# A minibinder against the helix and strand edge of a Bacillota metal-binding protein

The surface covered by the binder ran from one helix of the target, a metal-binding protein from Bacillota, across to a pair of strands and the loop joining them. The binder was a helical miniprotein of 78 residues.

Target sequence: MTSAIIQLESLDCPSCLHKIETTVKALDGVSQEASRAIFNSRKLKVTFDEQLIQLKAIEEAIDDLGYQIEYVKV

Starting binder: SNSYYYFFYYNLYRIINGGMPGAEESRRRWLAMPEEARDEVEERLRDAGAESEEEFAAAFRALVAEVEEEWRRAAAAQ

Predicted complex (target, then binder):
């Protein structure tokens, strides 16, 4: 399992963050138990199985929803 | 539909905007914390599972005090 912090550039509302979190946690290989969003700092903490999914795919899912990633920290 | 998540974020949004009765002092203390400490309060608050506005405010006050003390001790140990 690998953990990463994904910093978003902006979030306007809590429902937007919930949608991002739900979408990412539905991806095969992402731990629903060990992944969570933080609203105040606009971060997504993700834990995932490198054998099932790569960080790039998680980033692409967020980009596909229309949200901009500021940086990713592994 | 995840009703707890909507309840959680609604009340968190109220705290951030200064609209939660009984949390005004704790909000000021929380906002004065380093970002990592503020994130810790939010994460613990989500895990606390408050089921009412009153429980949410009480949990927030308690968690701000706890995290503030933990970070103060960590800083003093350096």
């Amino acid at each position: 399992m690998t953990s990463a912090i994904i910093q978003l550039e902006s979030l306007d509302c809590p429902s937007c963050l919930h949608k991002i979190e739900t979408t990412v946690k539905a991806l095969d290989g992402v731990s629903q138990e060990a992944s969570r969003a933080i609203f105040n700092s606009r971060k997504l903490k993700v834990t995932f199985d490198e054998q099932l999914i790569q960080l790039k795919a998680i980033e692409e899912a967020i980009d596909d929803l229309g949200y901009q990633i500021e940086y990713v920290k592994v | 539909s995840n009703s707890y998540y909507y309840f959680f974020y609604y009340n968190l949004y109220r705290i951030i905007n200064g609209g939660m009765p009984g949390a005004e002092e704790s909000r000021r203390r929380w906002l004065a914390m380093p970002e990592e400490a503020r994130d810790e309060v939010e994460e613990r608050l989500r895990d606390a599972g408050a089921e009412s506005e009153e429980e949410f405010a009480a949990a927030f006050r308690a968690l701000v005090a706890e995290v503030e003390e933990e970070w103060r001790r960590a800083a003093a140990a350096q």

At the start, binder helix 1 lay against target Pro14, Leu17, His18 and Phe39, while helix 3 presented acidic side chains to target Arg36, Lys43 and Lys45. All the structures here, and the binding outcomes drawn from them, were computed rather than measured. A script chose the swaps and made each mutant from the running best.

## The strand edge and the target helix

Against the target, Arg38Asn+Glu43Lys made for a far worse predicted binder. On binder helix 3, Glu43 had formed salt bridges with target Arg36 and Lys45. Lysine still touched Arg36 but lost both bridges, probably a poor trade beside such a basic patch. Binder Asn38 gained a hydrogen bond to target Asn40, though its own effect could not be separated.

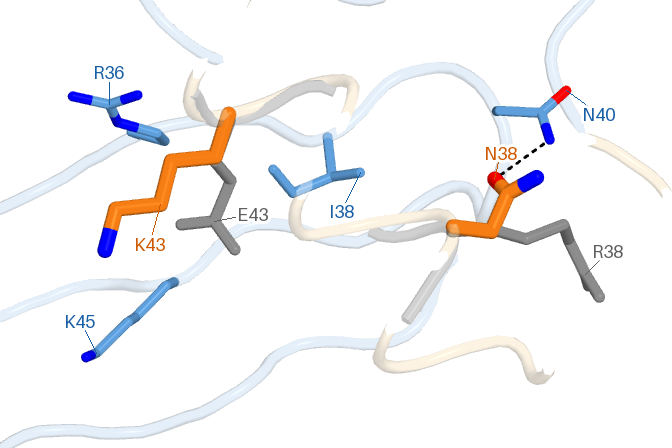
Glu43Lys and Arg38Asn near target Arg36, Ile38, Asn40 and Lys45, with old side chains gray, new ones orange and target residues blue. The close-ups each come from a single predicted structure, whose polar contacts are dashed; some don't hold up in repeat predictions, and the text doesn't count them.

The Tyr5Asn+Glu42Val mutant was expected to bind much more weakly than the running best. Binder Tyr5 had rested on target His18, and Glu42 had hydrogen-bonded to the target backbone at Phe39 and Asn40. Valine's side chain cannot make those bonds, a plausible cause, but the mutant could not be placed reliably on the target.

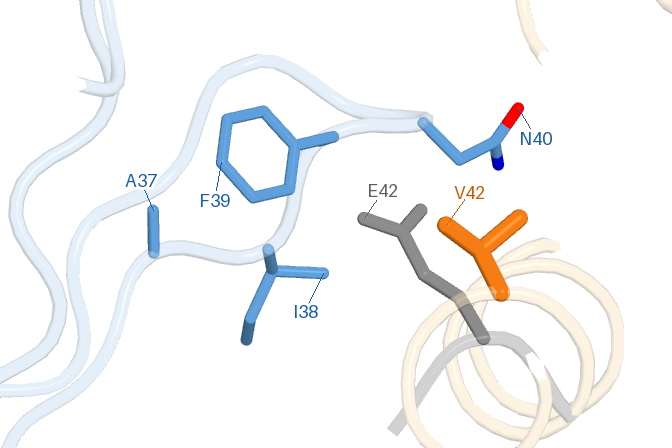
Glu42Val beside target Ala37, Ile38, Phe39 and Asn40.

Asn2Ser+Tyr5Glu made the design bind better in the prediction, and it became the running best. Binder Asn2 had only grazed target His18, whereas Ser2 made a backbone hydrogen bond with it. Binder Glu5 left His18 and paired with target Lys25, despite the like charge of target Glu21 nearby. Binder Tyr6 now reached target Pro14 and Ser15, and Tyr9 reached His18, although binder Glu43 let go of target Arg36. Together, the swaps seemed to seat helix 1 more closely.

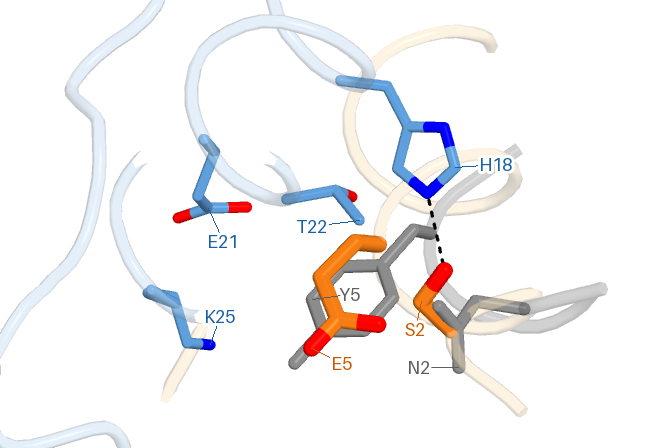
Tyr5Glu and Asn2Ser with target His18, Glu21, Thr22 and Lys25.

## The face of helix 1 and the target loop

For Tyr9His+Arg38Val, the computed verdict was a large loss. Binder Tyr9 had spanned target Pro14, Leu17, His18, Glu21 and Phe39, while the smaller, more polar histidine kept only His18 and Phe39. Valine also gave up the hydrogen bond that binder Arg38 now made to target Asn40. Either loss could have contributed.

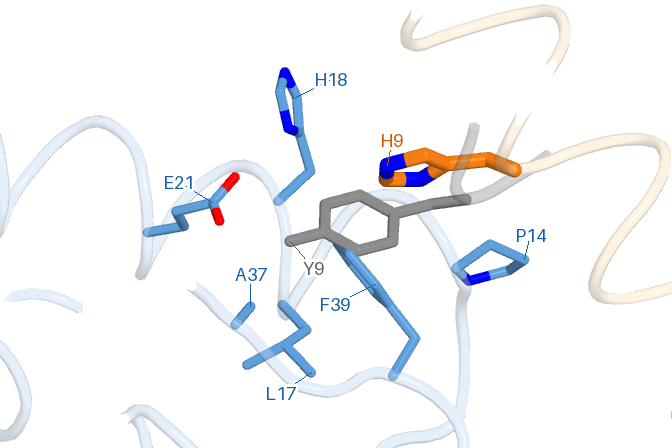
Tyr9His among target Pro14, Leu17, His18, Glu21 and Phe39.

Tyr6Arg+Glu42Trp strongly disfavored binding in the model. Binder Tyr6 had covered target Pro14, Ser15 and His18, and Glu42 had held the backbone of the target loop. No trustworthy complex emerged, so I could only infer that a bulky indole was a poor substitute for the carboxylate, or arginine for the ring, or both.

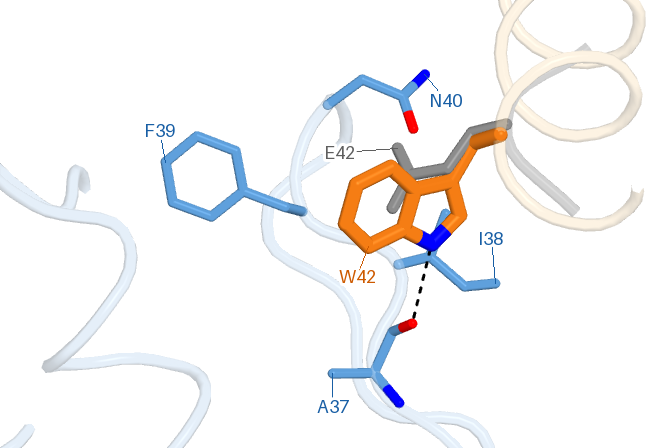
Glu42Trp next to target Ala37, Ile38, Phe39 and Asn40.

Glu5Tyr+Gly22Glu made for a much poorer predicted binder. The restored tyrosine traded the salt bridge with target Lys25 for contacts with target Pro14 and His18. Binder Tyr6 lost those same partners and Ser2 lost its hydrogen bond, suggesting that a ring at position 5 competed with its neighbors. Binder position 22, in a loop, had no lasting target contact before or after, though an indirect effect remained possible.

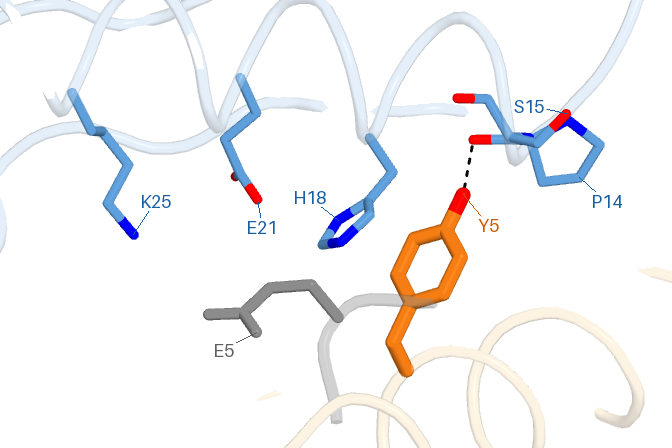
Glu5Tyr with target Pro14, Ser15, His18, Glu21 and Lys25.

The Tyr6Arg+Arg38Tyr mutant was predicted to bind far more weakly than the running best. Binder Arg6 found no stable partner where the ring had lain along the target helix, and Tyr38 merely brushed target Asn40 instead of hydrogen-bonding to it. The binder shifted, and its Ser2, Glu5 and Tyr9 each lost a contact, as though helix 1 had loosened.

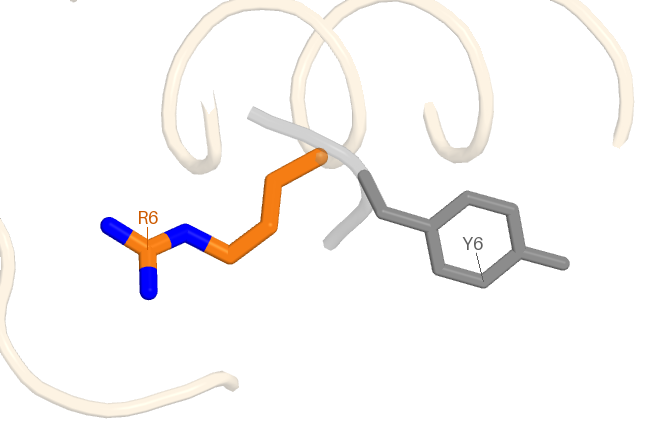
Tyr6Arg, with the old binder laid onto the new pose.

## The charged borders of the interface

Ser2Asn+Arg46Trp made the modelled binding much worse. Binder Arg46 had reached from helix 3 to form a salt bridge with target Glu21, while also lying against target Arg36. Tryptophan, lacking the charge, settled on nothing. Binder Asn2 also lost the hydrogen bond to target His18, so both helices gave up a polar link.

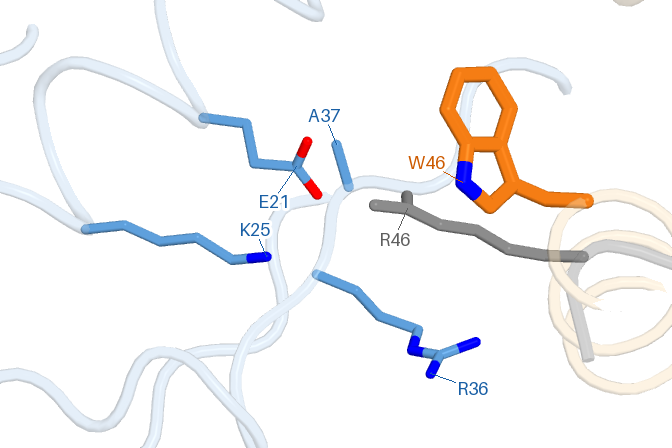
Arg46Trp near target Glu21, Lys25, Arg36 and Ala37.

The predicted verdict on Leu12Phe+Arg46Trp was a heavy loss. Binder Leu12 had leaned on target Phe39, but the larger phenylalanine met target Asn40 instead. Binder Trp46 again made no lasting contact. Its recurrence pointed to the lost arginine as a cost, although neither mutant tested that swap alone.

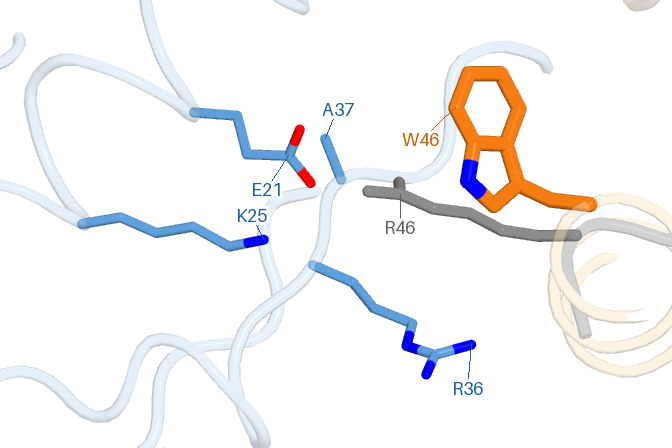
Arg46Trp with target Glu21, Lys25, Arg36 and Ala37.

Glu5Lys+Glu35Asn was computed to disfavor binding strongly. Binder Lys5 touched target His18 but put a positive charge beside target Lys25, where there had been a salt bridge. Binder Asn35 exchanged the bridge to target Lys43 for a hydrogen bond to target Asn40. Removing acidic partners from both lysines probably hurt, and binder Ser2 and Tyr6 lost contacts too.

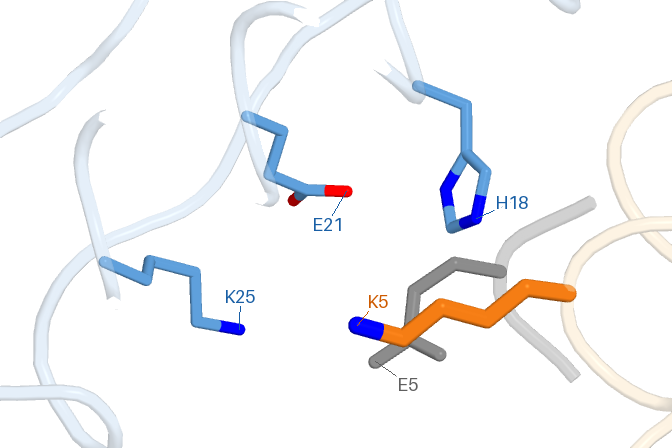
Glu5Lys beside target His18, Glu21 and Lys25.

## Around target Phe39 and Asn40

Tyr9Phe+Ile16Arg made for a better predicted binder and became the running best. Without the hydroxyl, binder Phe9 lost a hydrogen bond to target Glu21, but it kept the ring's packing and added target Ala37, consistent with a mostly nonpolar site. Binder Arg16 stayed against target Phe39, as isoleucine had, and also hydrogen-bonded to the backbone of target Asn40. Either swap could have supplied the gain. The salt bridge from binder Glu5 to target Lys25 disappeared, so it was apparently dispensable here.

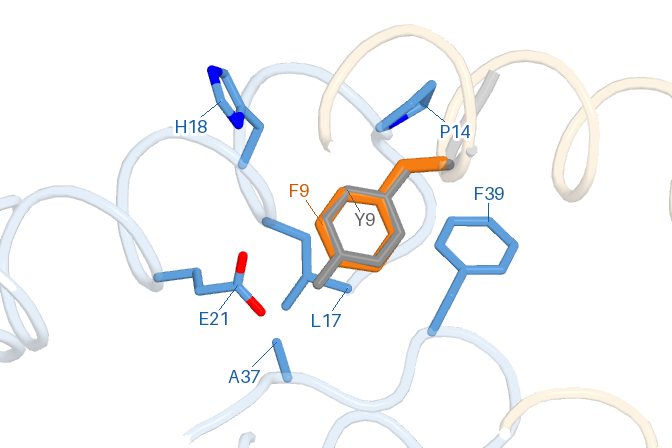
Tyr9Phe among target Pro14, Leu17, His18, Glu21, Ala37 and Phe39.

The Asp39Glu+Arg46Val mutant was expected to show far weaker binding than the running best. Binder Asp39 had hydrogen-bonded to target Asn40 and Ser41 and paired with target Lys43, while binder Arg46 held target Glu21 and the Ala37 backbone. The mutant's position on the target was uncertain. Glutamate kept the charge but may have been too long, and valine could replace neither of arginine's polar contacts.

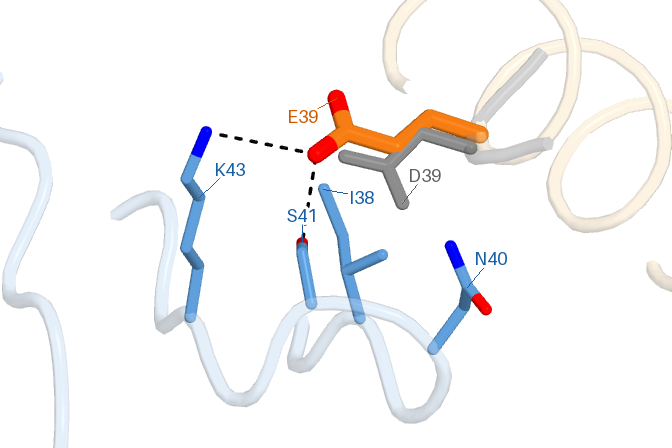
Asp39Glu with target Ile38, Asn40, Ser41 and Lys43.

Phe9Tyr+Asp39Lys made the design bind far worse in the prediction, with no dependable binding arrangement. Binder Phe9 had bridged the target's helix and loop, but tyrosine had done so in earlier designs too. I therefore suspected the lysine, which replaced the acidic partner of target Lys43 with a like charge.

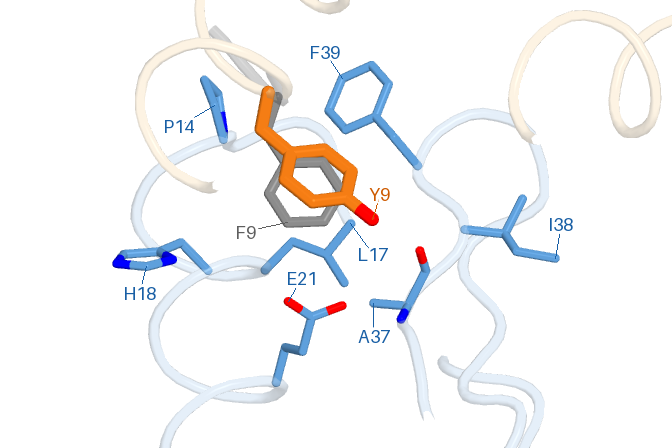
Phe9Tyr, laid onto the earlier design's pose, near target Pro14, Leu17, His18, Glu21 and Phe39.

For Phe9Trp+Glu42Ile, the modelled verdict was a large loss. There was no convincing complex from which to read new contacts. Tryptophan may have overfilled the site of binder Phe9 between target Leu17 and Phe39. Isoleucine, like the earlier replacements for binder Glu42, removed the carboxylate that had bonded to the target loop's backbone.

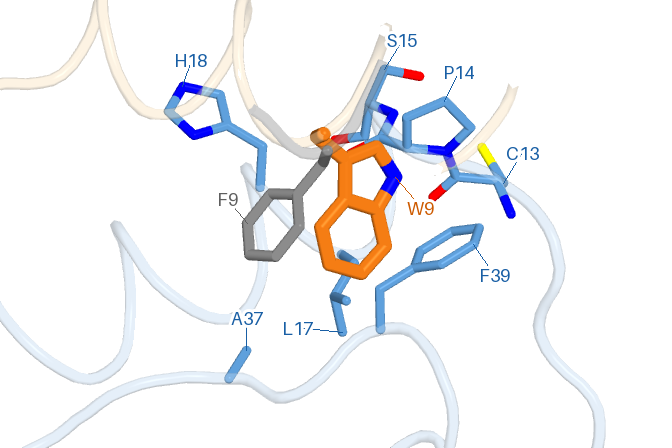
Phe9Trp, laid onto the earlier design's pose, near target Pro14, Leu17, His18, Ala37 and Phe39.

Trp30Tyr+Asp39Ser sharply disfavored predicted binding. Trp30, on binder helix 2, had rested against target Asn40, and tyrosine offered a smaller ring. Serine could still hydrogen-bond in principle, but could not reproduce the salt bridge from binder Asp39 to target Lys43. Both explanations stayed tentative because the mutant's placement was unresolved.

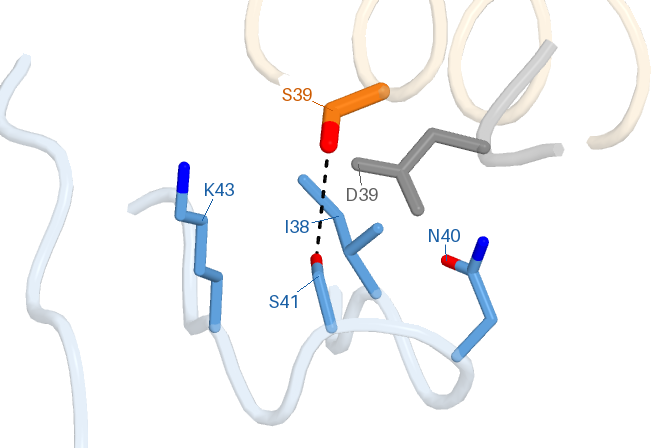
Asp39Ser beside target Ile38, Asn40, Ser41 and Lys43.

Tyr13Gln+Glu35Gln made for a far worse binder in the model. Binder Tyr13 had covered target Asp12, Pro14 and Phe39, which glutamine hardly reached. Binder Gln35 stayed against target Ser41 but, being neutral, lost the bridge to target Lys43. The missing ring and the missing charge were both plausible causes.

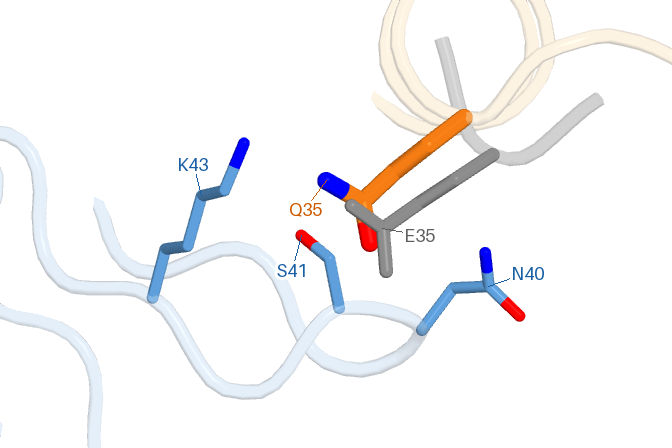
Glu35Gln with target Asn40, Ser41 and Lys43.

## The interface as a whole

The best design carried Asn2Ser+Tyr5Glu+Tyr9Phe+Ile16Arg. It was predicted to bind far better than the start, with a confidently modelled interface.

Final binder: SSSYEYFFFYNLYRIRNGGMPGAEESRRRWLAMPEEARDEVEERLRDAGAESEEEFAAAFRALVAEVEEEWRRAAAAQ

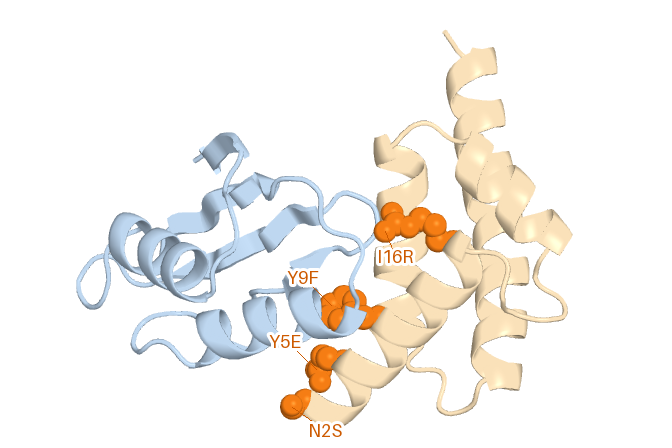
The final complex, with the target pale blue, the binder pale orange and the side chains that differ from the start as orange spheres.

Because swaps always came in pairs, the preferences at single positions remained inferences. On binder helix 1, the predictions favored aromatic rings at 6, 9 and 13 against the target helix and Phe39, with Leu12 and Arg16 also resting on Phe39. They favored a small serine at 2 together with glutamate at 5.

On binder helix 3, they favored acids matched to the target's loop and basic strands: Glu42 for the loop backbone, Asp39 and Glu35 for target Lys43, and Glu43 for target Arg36 and Lys45. Binder Asp47 also paired with Arg36 but was never varied. Binder Arg46 answered target Glu21, while binder Arg38 and the helix 2 residue Trp30 met target Asn40.

The predictions argued against neutralizing or reversing the binder's acids, putting polar side chains in place of its rings at 6, 9 and 13, and giving up its arginines at 38 and 46. Above all, they favored keeping Asp39 and Glu42, since no mutant that altered either could be placed reliably on the target.